Researcher: The target is a DUF3037 domain-containing protein from Hyphomicrobiales: MIRESQGYFSLVQYSEFPERAEFVNIGVIVFAHASVFVKFSHSPRRAEQAFKIHLGNHFQHLKESMEGRLRYEFGNGWDREKIEKFIGLRSGKVRLSPVRSVLVKDPEKLVSELFEKLVGEVPSSPRGQRLSTKLAQAFRSNGVEDFLVKPDPVHLSGGVKIEVPFAYQNGVFNLIDAVSLAGDPDKALNRVSPHMIEGELLYQETALDRPARLVVVGDDAQAQDAEFVNMIAEQMDRHHVRFYTLNEIEPLVRDIRQNYVLHR

The starting design is an 82-residue minibinder: SGLKVEVLKINEDNSLTFKIRDLNSGKVRTAVALLPQNEDDKPKDKLYFFVTKSDDGKTKYLIKIVIDKDGKVSIDIEELDN

The predicted pose of the binder on its target:
Amino acid sequence: MIRESQGYFSLVQYSEFPERAEFVNIGVIVFAHASVFVKFSHSPRRAEQAFKIHLGNHFQHLKESMEGRLRYEFGNGWDREKIEKFIGLRSGKVRLSPVRSVLVKDPEKLVSELFEKLVGEVPSSPRGQRLSTKLAQAFRSNGVEDFLVKPDPVHLSGGVKIEVPFAYQNGVFNLIDAVSLAGDPDKALNRVSPHMIEGELLYQETALDRPARLVVVGDDAQAQDAEFVNMIAEQMDRHHVRFYTLNEIEPLVRDIRQNYVLHR
Amino acid sequence: SGLKVEVLKINEDNSLTFKIRDLNSGKVRTAVALLPQNEDDKPKDKLYFFVTKSDDGKTKYLIKIVIDKDGKVSIDIEELDN
């Protein structure tokens, strides 16, 4: 029988501008059973979005440095006074919230539960997750979901790897992915540019033997204007990428349906 | 241990740029350890801590780097239980 014991927890918090006292939670620390347990968000996106910054490898190094300090200071035991002193001496871009008492049975379960409740992983972009779901829904609503397969990853030269949710055959093996065209044109361009590179490489490496092509479905619901979407479509074509939009997906649906019987 | 660590520089913000070589894979990478906040505001030994994994993901290490007030570097690498 695991008995409850007195423990504590604290939040790891980040701010790009700590003088403004505006912090976001990036992790949870649980002190229990003479040990320390920590969980951080996987992604820097909450901090990046909140402060409009790019953290890159700095976020990973921050997590690795903080975990190292915590394990050094508390890996062999702790008490409340030591924890409060440690917390009180942390300031700057990374701080720890005031300690809170908790009764602990299973510290690993508790750290995960507190993380989900008080921090939460920023989901993959709502547009990205919604795009995969939107795309699947569009195919299902048009009766072509069963004509599609989940392809194996495609490995190209230079270590390039293409993973996409859908594929079909029409004489050319079509790998289908989606991208958001919402927001600032420069950021939208950054989201689509990797697909242009992938499409070019896929075309070049498969054109003579077993032709394959990248197909990209753009979510244009919140795109800035039609001229931007047309420019993206033109650039996709130049890089041998078939481009469609969610608002005008019917040509893709028709192509999938017409070719299912011929290319099974 | 299974890592070799070399200090490269102390950055303007007192973070530490250092190099990690995985002795099994031979791969080298550059990392940055953040300076924990000082307890006293006085010049003392700078202590840096960093948790990382081997390239194969099987082994976790705690790296401790101490730079004393004279600038001498000492490095301790401890294998952690997963």
């Amino acid at each position: 029988m695991i008995r409850e014991s007195q423990g504590y927890f604290s939040l790891v918090q980040y701010s790009e501008f700590p003088e403004r006292a505006e912090f976001v939670n990036i992790g949870v620390i649980v002190f229990a059973h003479a040990s320390v347990f920590v969980k951080f968000s996987h992604s820097p996106r909450r901090a990046e979005q909140a402060f409009k910054i790019h953290l890159g490898n700095h976020f990973q190094h921050l997590k690795e440095s903080m975990e190292g300090r915590l394990r050094y200071e508390f890996g062999n035991g702790w008490d409340r006074e030591k924890i409060e002193k440690f917390i009180g001496l942390r300031s700057g871009k990374v701080r720890l919230s005031p300690v809170r008492s908790v009764l602990v049975k299973d510290p690993e379960k508790l750290v995960s539960e507190l993380f989900e409740k008080l921090v939460g992983e920023v989901p993959s972009s709502p547009r990205g997750q919604r795009l995969s779901t939107k795309l699947a829904q569009a195919f299902r609503s048009n009766g072509v979901e069963d004509f599609l397969v989940k392809p194996d990853p495609v490995h190209l030269s230079g270590g390039v790897k293409i993973e996409v949710p859908f594929a079909y055959q029409n004489g050319v093996f079509n790998l289908i992915d989606a991208v958001s065209l919402a927001g600032d044109p420069d950021k939208a361009l950054n989201r689509v540019s990797p697909h242009m590179i992938e499409g070019e490489l896929l075309y070049q490496e498969t054109a003579l033997d077993r032709p394959a092509r990248l197909v990209v479905v753009g979510d244009d619901a919140q795109a800035q204007d039609a001229e931007f979407v047309n420019m993206i479509a033109e650039q996709m074509d130049r890089h041998h990428v078939r481009f469609y939009t969610l608002n005008e997906i019917e040509p893709l649906v028709r192509d999938i349906r017409q070719n299912y019987v011929l290319h099974r | 241990s299974g890592l070799k660590v070399e200090v490269l520089k102390i950055n303007e913000d007192n973070s530490l740029t250092f190099k990690i070589r995985d002795l099994n894979s031979g791969k080298v990478r550059t990392a940055v350890a953040l300076l924990p906040q000082n307890e006293d505001d006085k010049p003392k030994d700078k202590l840096y801590f960093f948790v990382t994994k081997s390239d194969d993901g099987k082994t976790k290490y705690l790296i401790k780097i101490v730079i004393d007030k004279d600038g001498k570097v000492s490095i301790d690498i401890e294998e952690l239980d997963n």

Where does it sit?

Modeller: Its strands and a loop lie against a target helix and a nearby target loop. Every structure and outcome here is computed, not measured. Each variant is compared with the baseline, the best design so far.

Researcher: If we change binder leucine 47 to isoleucine and phenylalanine 49 to alanine, should we expect improvement?

Modeller: Yes, a large one, and this becomes the baseline. On strand 4, Phe49 covers target Gly68, Arg69 and Tyr72, whereas Ala49 touches only Gly68. Ile47 keeps the backbone hydrogen bond to target Arg69 and picks up Tyr72. Less bulk may let the strand settle against the helix, though neither replacement is isolated.

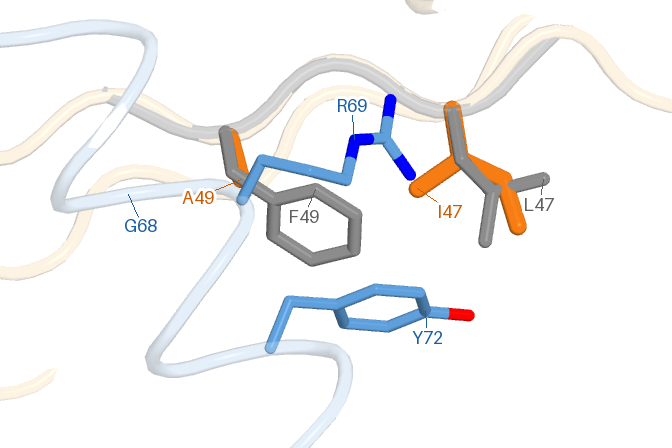
Phenylalanine 49 to alanine and leucine 47 to isoleucine, old side chains gray and new orange, with target Gly68, Arg69 and Tyr72 blue. Only one of the repeated predictions is pictured each time, with dashes for its possible hydrogen bonds; the text follows the consensus of the predictions, so the two can differ.

Researcher: How does lysine 9 to glutamine, isoleucine 47 to methionine, phenylalanine 50 to glutamine and leucine 62 to isoleucine rank?

Modeller: Far below the baseline, as predicted. Gln50 hydrogen-bonds to target Glu64 but loses the ring's packing against His61. That may outweigh the extra contacts of binder Met47 and Ile62. Position 9 makes no lasting contact.

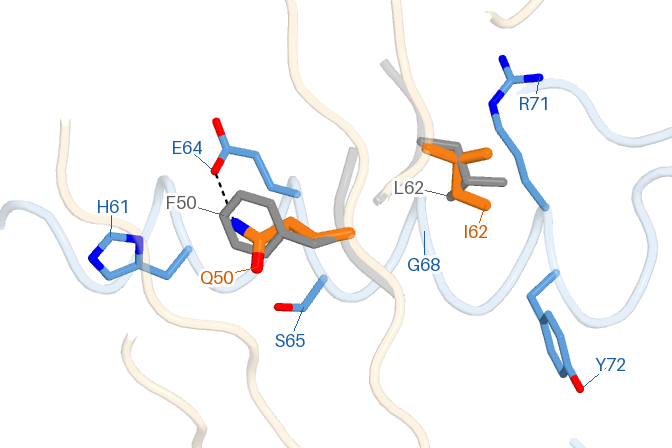
Phenylalanine 50 to glutamine and leucine 62 to isoleucine, with target His61, Glu64 and Tyr72.

Researcher: Is threonine 30 to arginine with leucine 62 to glutamate worth pursuing?

Modeller: No, predicted binding is much worse, with no reliable placement. Binder Leu62 rests on target Gly68, where burying a charge could be costly. Thr30 only grazes target His61.

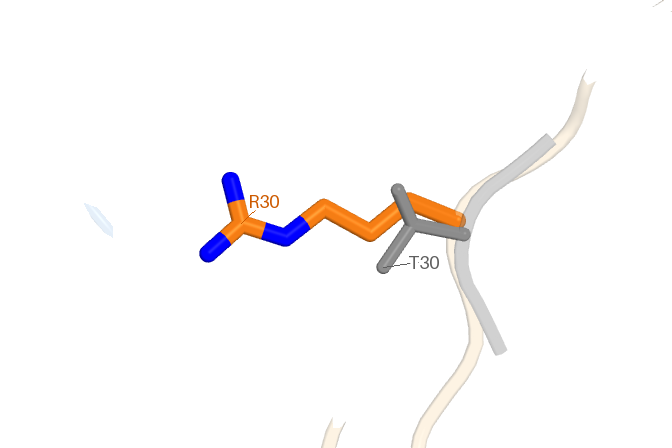
Threonine 30 to arginine, overlaid on the baseline pose.

Researcher: Is isoleucine 47 to glutamate with alanine 49 to phenylalanine beneficial, detrimental or neutral?

Modeller: Strongly detrimental in the prediction. Glu47 loses the backbone bond to target Arg69 and the packing against Tyr72, forming no salt bridge in return. Phe49 regains its old contacts, but presumably its crowding too.

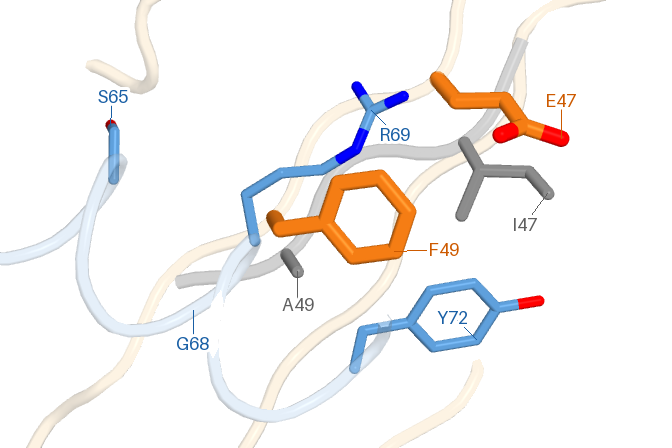
Alanine 49 to phenylalanine and isoleucine 47 to glutamate, with target Arg69 and Tyr72.

Researcher: What do lysine 9 to tyrosine, threonine 30 to histidine and lysine 60 to arginine do?

Modeller: They leave predicted binding about unchanged, so the baseline stays. Positions 9 and 30 hardly engage the target. Arg60, like lysine, pairs with target Glu67 while sitting near the similarly charged Arg71.

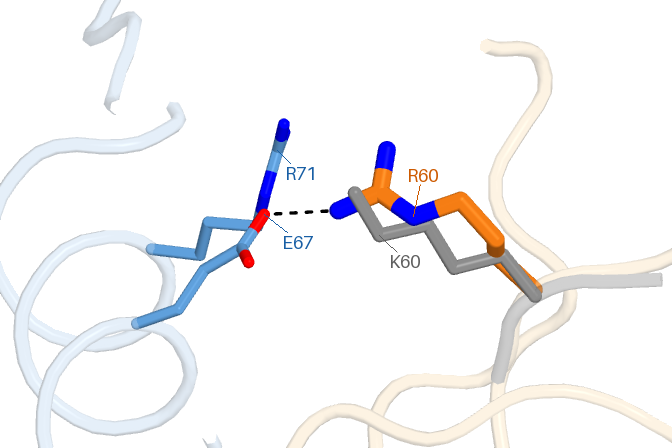
Lysine 60 to arginine, with target Glu67 and Arg71.

Researcher: Should we expect improvement from leucine 35 to serine, proline 36 to phenylalanine and phenylalanine 50 to tyrosine?

Modeller: Yes, improvement is expected, and all three carry forward. In the binder's loop, Pro36 touches only target Arg69, while Phe36 also reaches Met66, Leu89 and Ser91. Ser35's backbone bonds to target Ser91, and Tyr50 keeps its ring packing while hydrogen-bonding to target His61. Both the added nonpolar cover and the new bonds plausibly help.

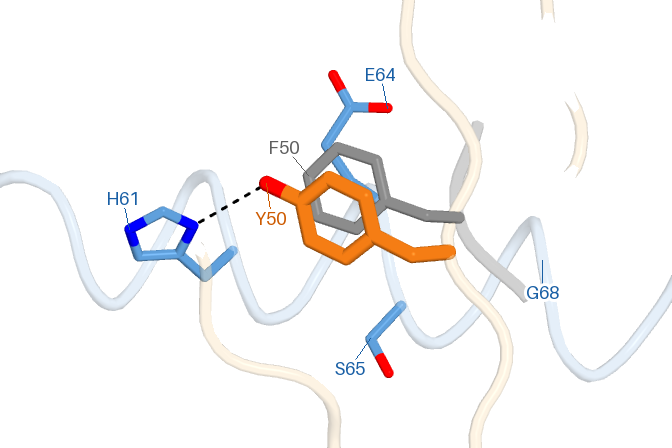
Phenylalanine 50 to tyrosine, with target His61, Glu64 and Ser65.

Researcher: Where does glutamine 37 to arginine, isoleucine 47 to proline and alanine 49 to phenylalanine rank?

Modeller: Below the baseline in predicted binding. Arg37 keeps the backbone bond to target Arg90, but Pro47, lacking an amide hydrogen, loses hold of target Arg69 and Tyr72. Phe49 reaches that tyrosine but gives up a backbone bond to target Ser65.

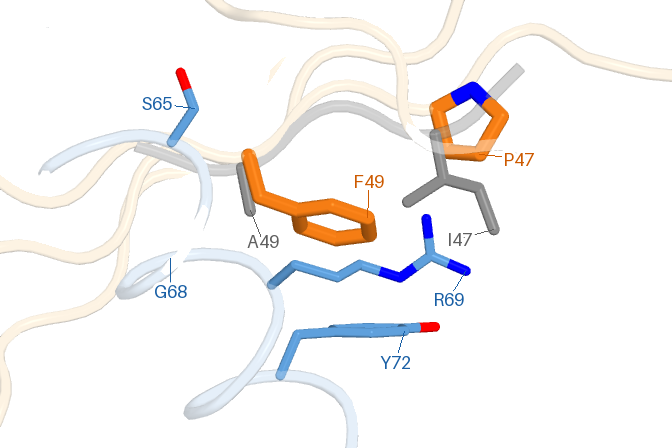
Alanine 49 to phenylalanine and isoleucine 47 to proline, with target Ser65, Arg69 and Tyr72.

Researcher: Is phenylalanine 36 to leucine with tyrosine 50 to aspartate worth taking further?

Modeller: No, it is predicted to bind far worse, and its pose is uncertain. Both aromatic rings go, and Asp50 would probably face repulsion from target Glu64.

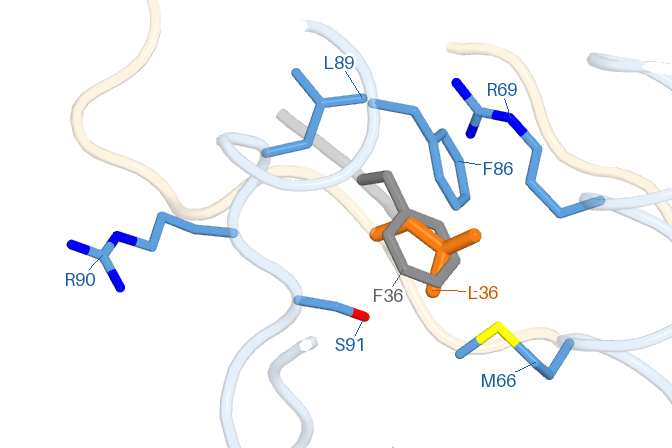
Phenylalanine 36 to leucine, overlaid on the baseline pose, with target Met66, Arg69 and Leu89.

Researcher: Which label fits leucine 34 to tyrosine, glutamine 37 to isoleucine and valine 51 to threonine?

Modeller: Neutral, by prediction, so none is kept. Tyr34 and Thr51 add hydrogen bonds to target His58 and Glu64, respectively, while the binder's loop loses backbone bonds to target Arg90 and Ser91. These may cancel.

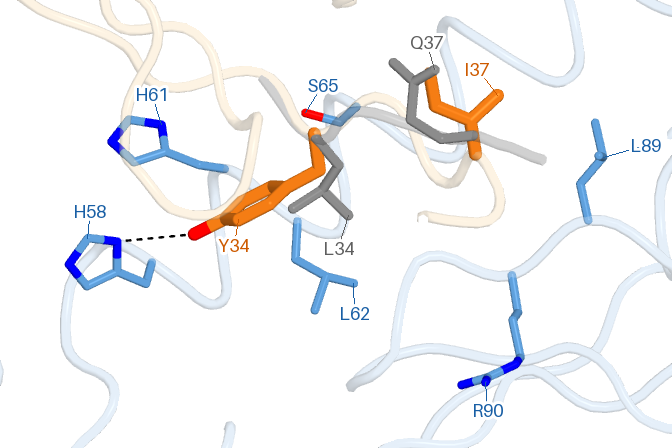
Leucine 34 to tyrosine and glutamine 37 to isoleucine, with target His58 and Arg90.

Researcher: How do leucine 34 to serine, alanine 49 to leucine and tyrosine 50 to asparagine affect binding?

Modeller: They sharply impair modelled binding. Ser34 loses packing against target Leu62, Ser65 and Val94, and Asn50 holds only a hydrogen bond to target Glu64. Leu49 adds bulk against the helix, perhaps contributing to the accompanying shift in pose.

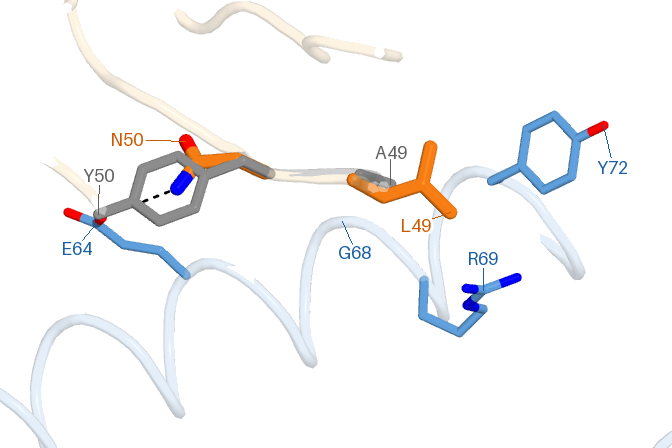
Alanine 49 to leucine and tyrosine 50 to asparagine, with target Glu64, Gly68 and Tyr72.

Researcher: Would phenylalanine 36 to leucine, alanine 49 to valine, tyrosine 50 to serine and leucine 62 to asparagine improve the binder?

Modeller: No, expect a steep decline. Leu36 and Val49 still pack, but Ser50 and Asn62 merely brush the target helix. These polar side chains probably cover it too poorly.

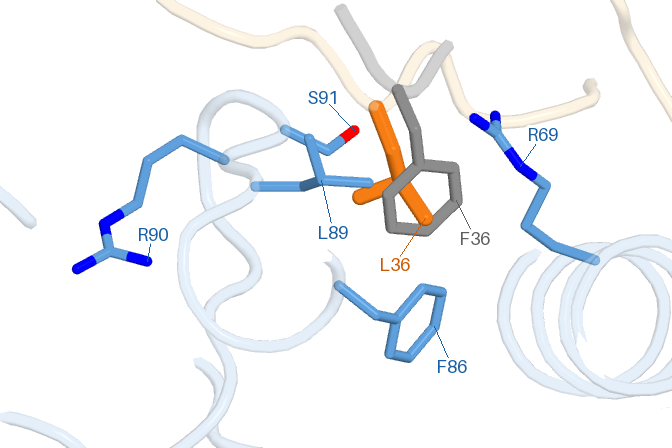
Phenylalanine 36 to leucine, with target Arg69, Phe86 and Leu89.

Researcher: How does alanine 33 to histidine, isoleucine 47 to glutamate and alanine 49 to asparagine compare?

Modeller: It is predicted far below the baseline, with no dependable pose to explain why. Ala33 scarcely meets the target, but Ile47 and Ala49 lie over target Gly68, Arg69 and Tyr72, where polar groups may be hard to bury.

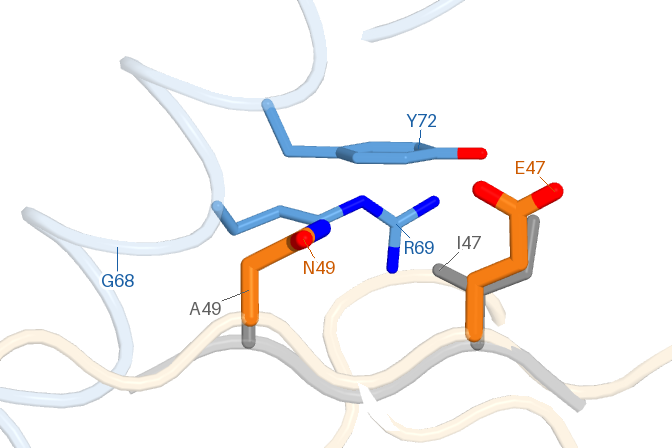
Alanine 49 to asparagine and isoleucine 47 to glutamate, overlaid on the baseline pose, with target Gly68, Arg69 and Tyr72.

Researcher: Is phenylalanine 36 to valine with glutamine 37 to leucine worth pursuing?

Modeller: No, computed binding is worse. Both new residues reach target Phe86, but position 36 loses target Met66, and backbone bonds to target Ser65 and Ser91 disappear. Valine may be too short to replace the ring.

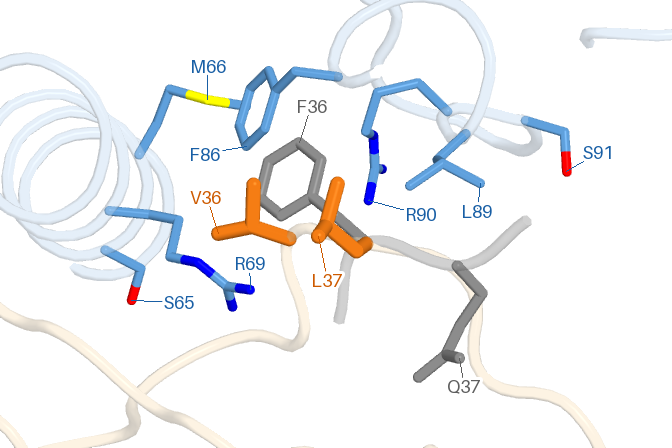
Phenylalanine 36 to valine and glutamine 37 to leucine, with target Met66, Phe86 and Leu89.

Researcher: How would you label serine 35 to leucine, aspartate 40 to glutamate, valine 51 to alanine and isoleucine 77 to valine?

Modeller: Beneficial in the prediction, making this the baseline. Leu35 and Ala51 keep their backbone bonds to target Ser91 and Glu64, while Glu40 and Val77 make no stable contact. Binder Val32 gains a backbone bond to target His61, though Ala49 loses its bond to target Ser65. The contacts do not clearly explain the gain.

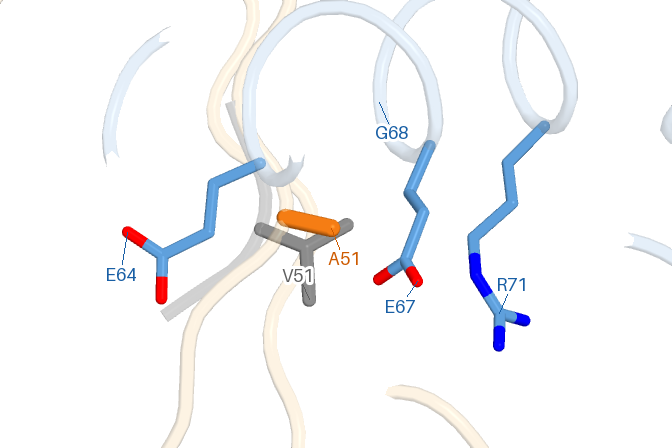
Valine 51 to alanine, with target Glu64, Glu67 and Gly68.

Researcher: What does leucine 34 to alanine with phenylalanine 36 to tyrosine do?

Modeller: It impairs predicted binding. Both backbone bonds survive, but Ala34 no longer reaches target Leu62 or Ser91, and Tyr36 loses packing against target Arg69. Thinner packing is a likely cause.

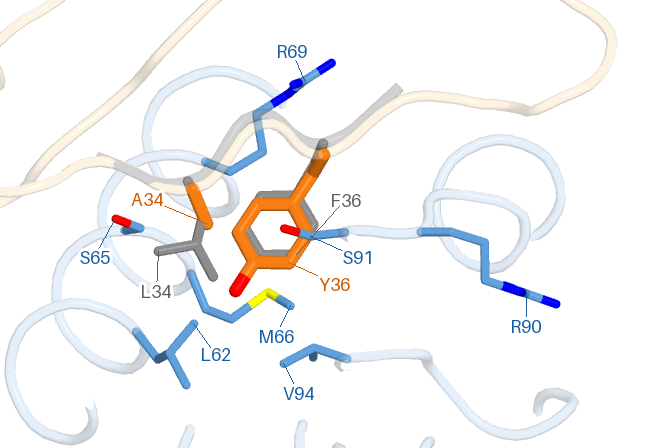
Leucine 34 to alanine and phenylalanine 36 to tyrosine, with target Leu62, Arg69 and Ser91.

Researcher: Should we expect improvement from valine 32 to histidine, alanine 33 to lysine and phenylalanine 36 to tryptophan?

Modeller: No, expect a large decline, with no trustworthy pose. In the baseline, Val32 meets target His61, Ala33 grazes target Ser65, and Phe36 sits between the target's helix and loop. Enlarging all three may overcrowd the site.

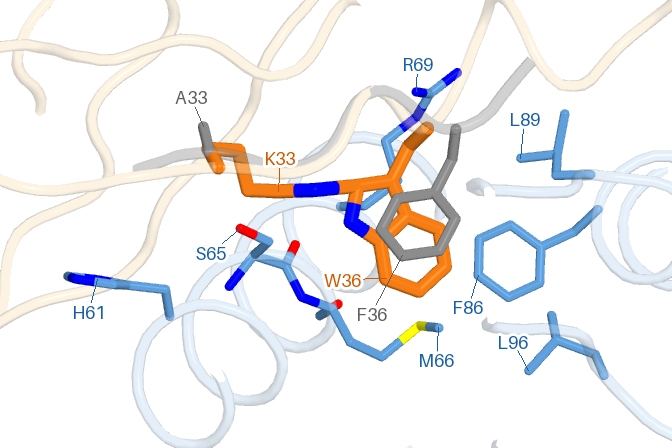
Phenylalanine 36 to tryptophan and alanine 33 to lysine, overlaid on the baseline pose, with target Ser65, Met66 and Leu89.

Researcher: Which design is best overall?

Modeller: The variant that introduces Ala51, predicted to bind far better than the start: SGLKVEVLKINEDNSLTFKIRDLNSGKVRTAVALLFQNEEDKPKDKIYAYATKSDDGKTKYLIKIVIDKDGKVSIDVEELDN

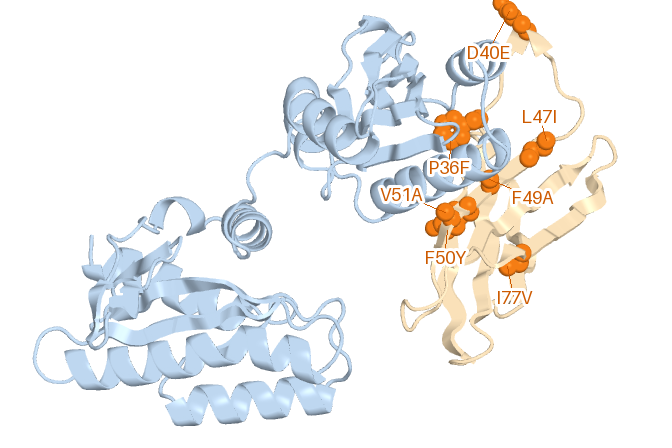
The final complex, target pale blue and binder pale orange, with side chains that differ from the start as orange spheres.

Researcher: What does this target want from a binder?

Modeller: The predictions favor two aromatic anchors: Phe36 against target Met66, Arg69 and Leu89, and Tyr50 beside target His61 and Glu64. They favor small alanines at binder positions 49 and 51 against the helix, with nonpolar packing from binder Leu34, Ile47 and Leu62. Backbone hydrogen bonds from positions 32, 34 to 37, 47 and 51 complete the interface.

Since replacements come in groups, individual preferences remain inferences. The predictions argue against bulk at 49, losing the ring at 50, shrinking 34, replacing Phe36, proline or glutamate at 47, and polar side chains at binder position 62.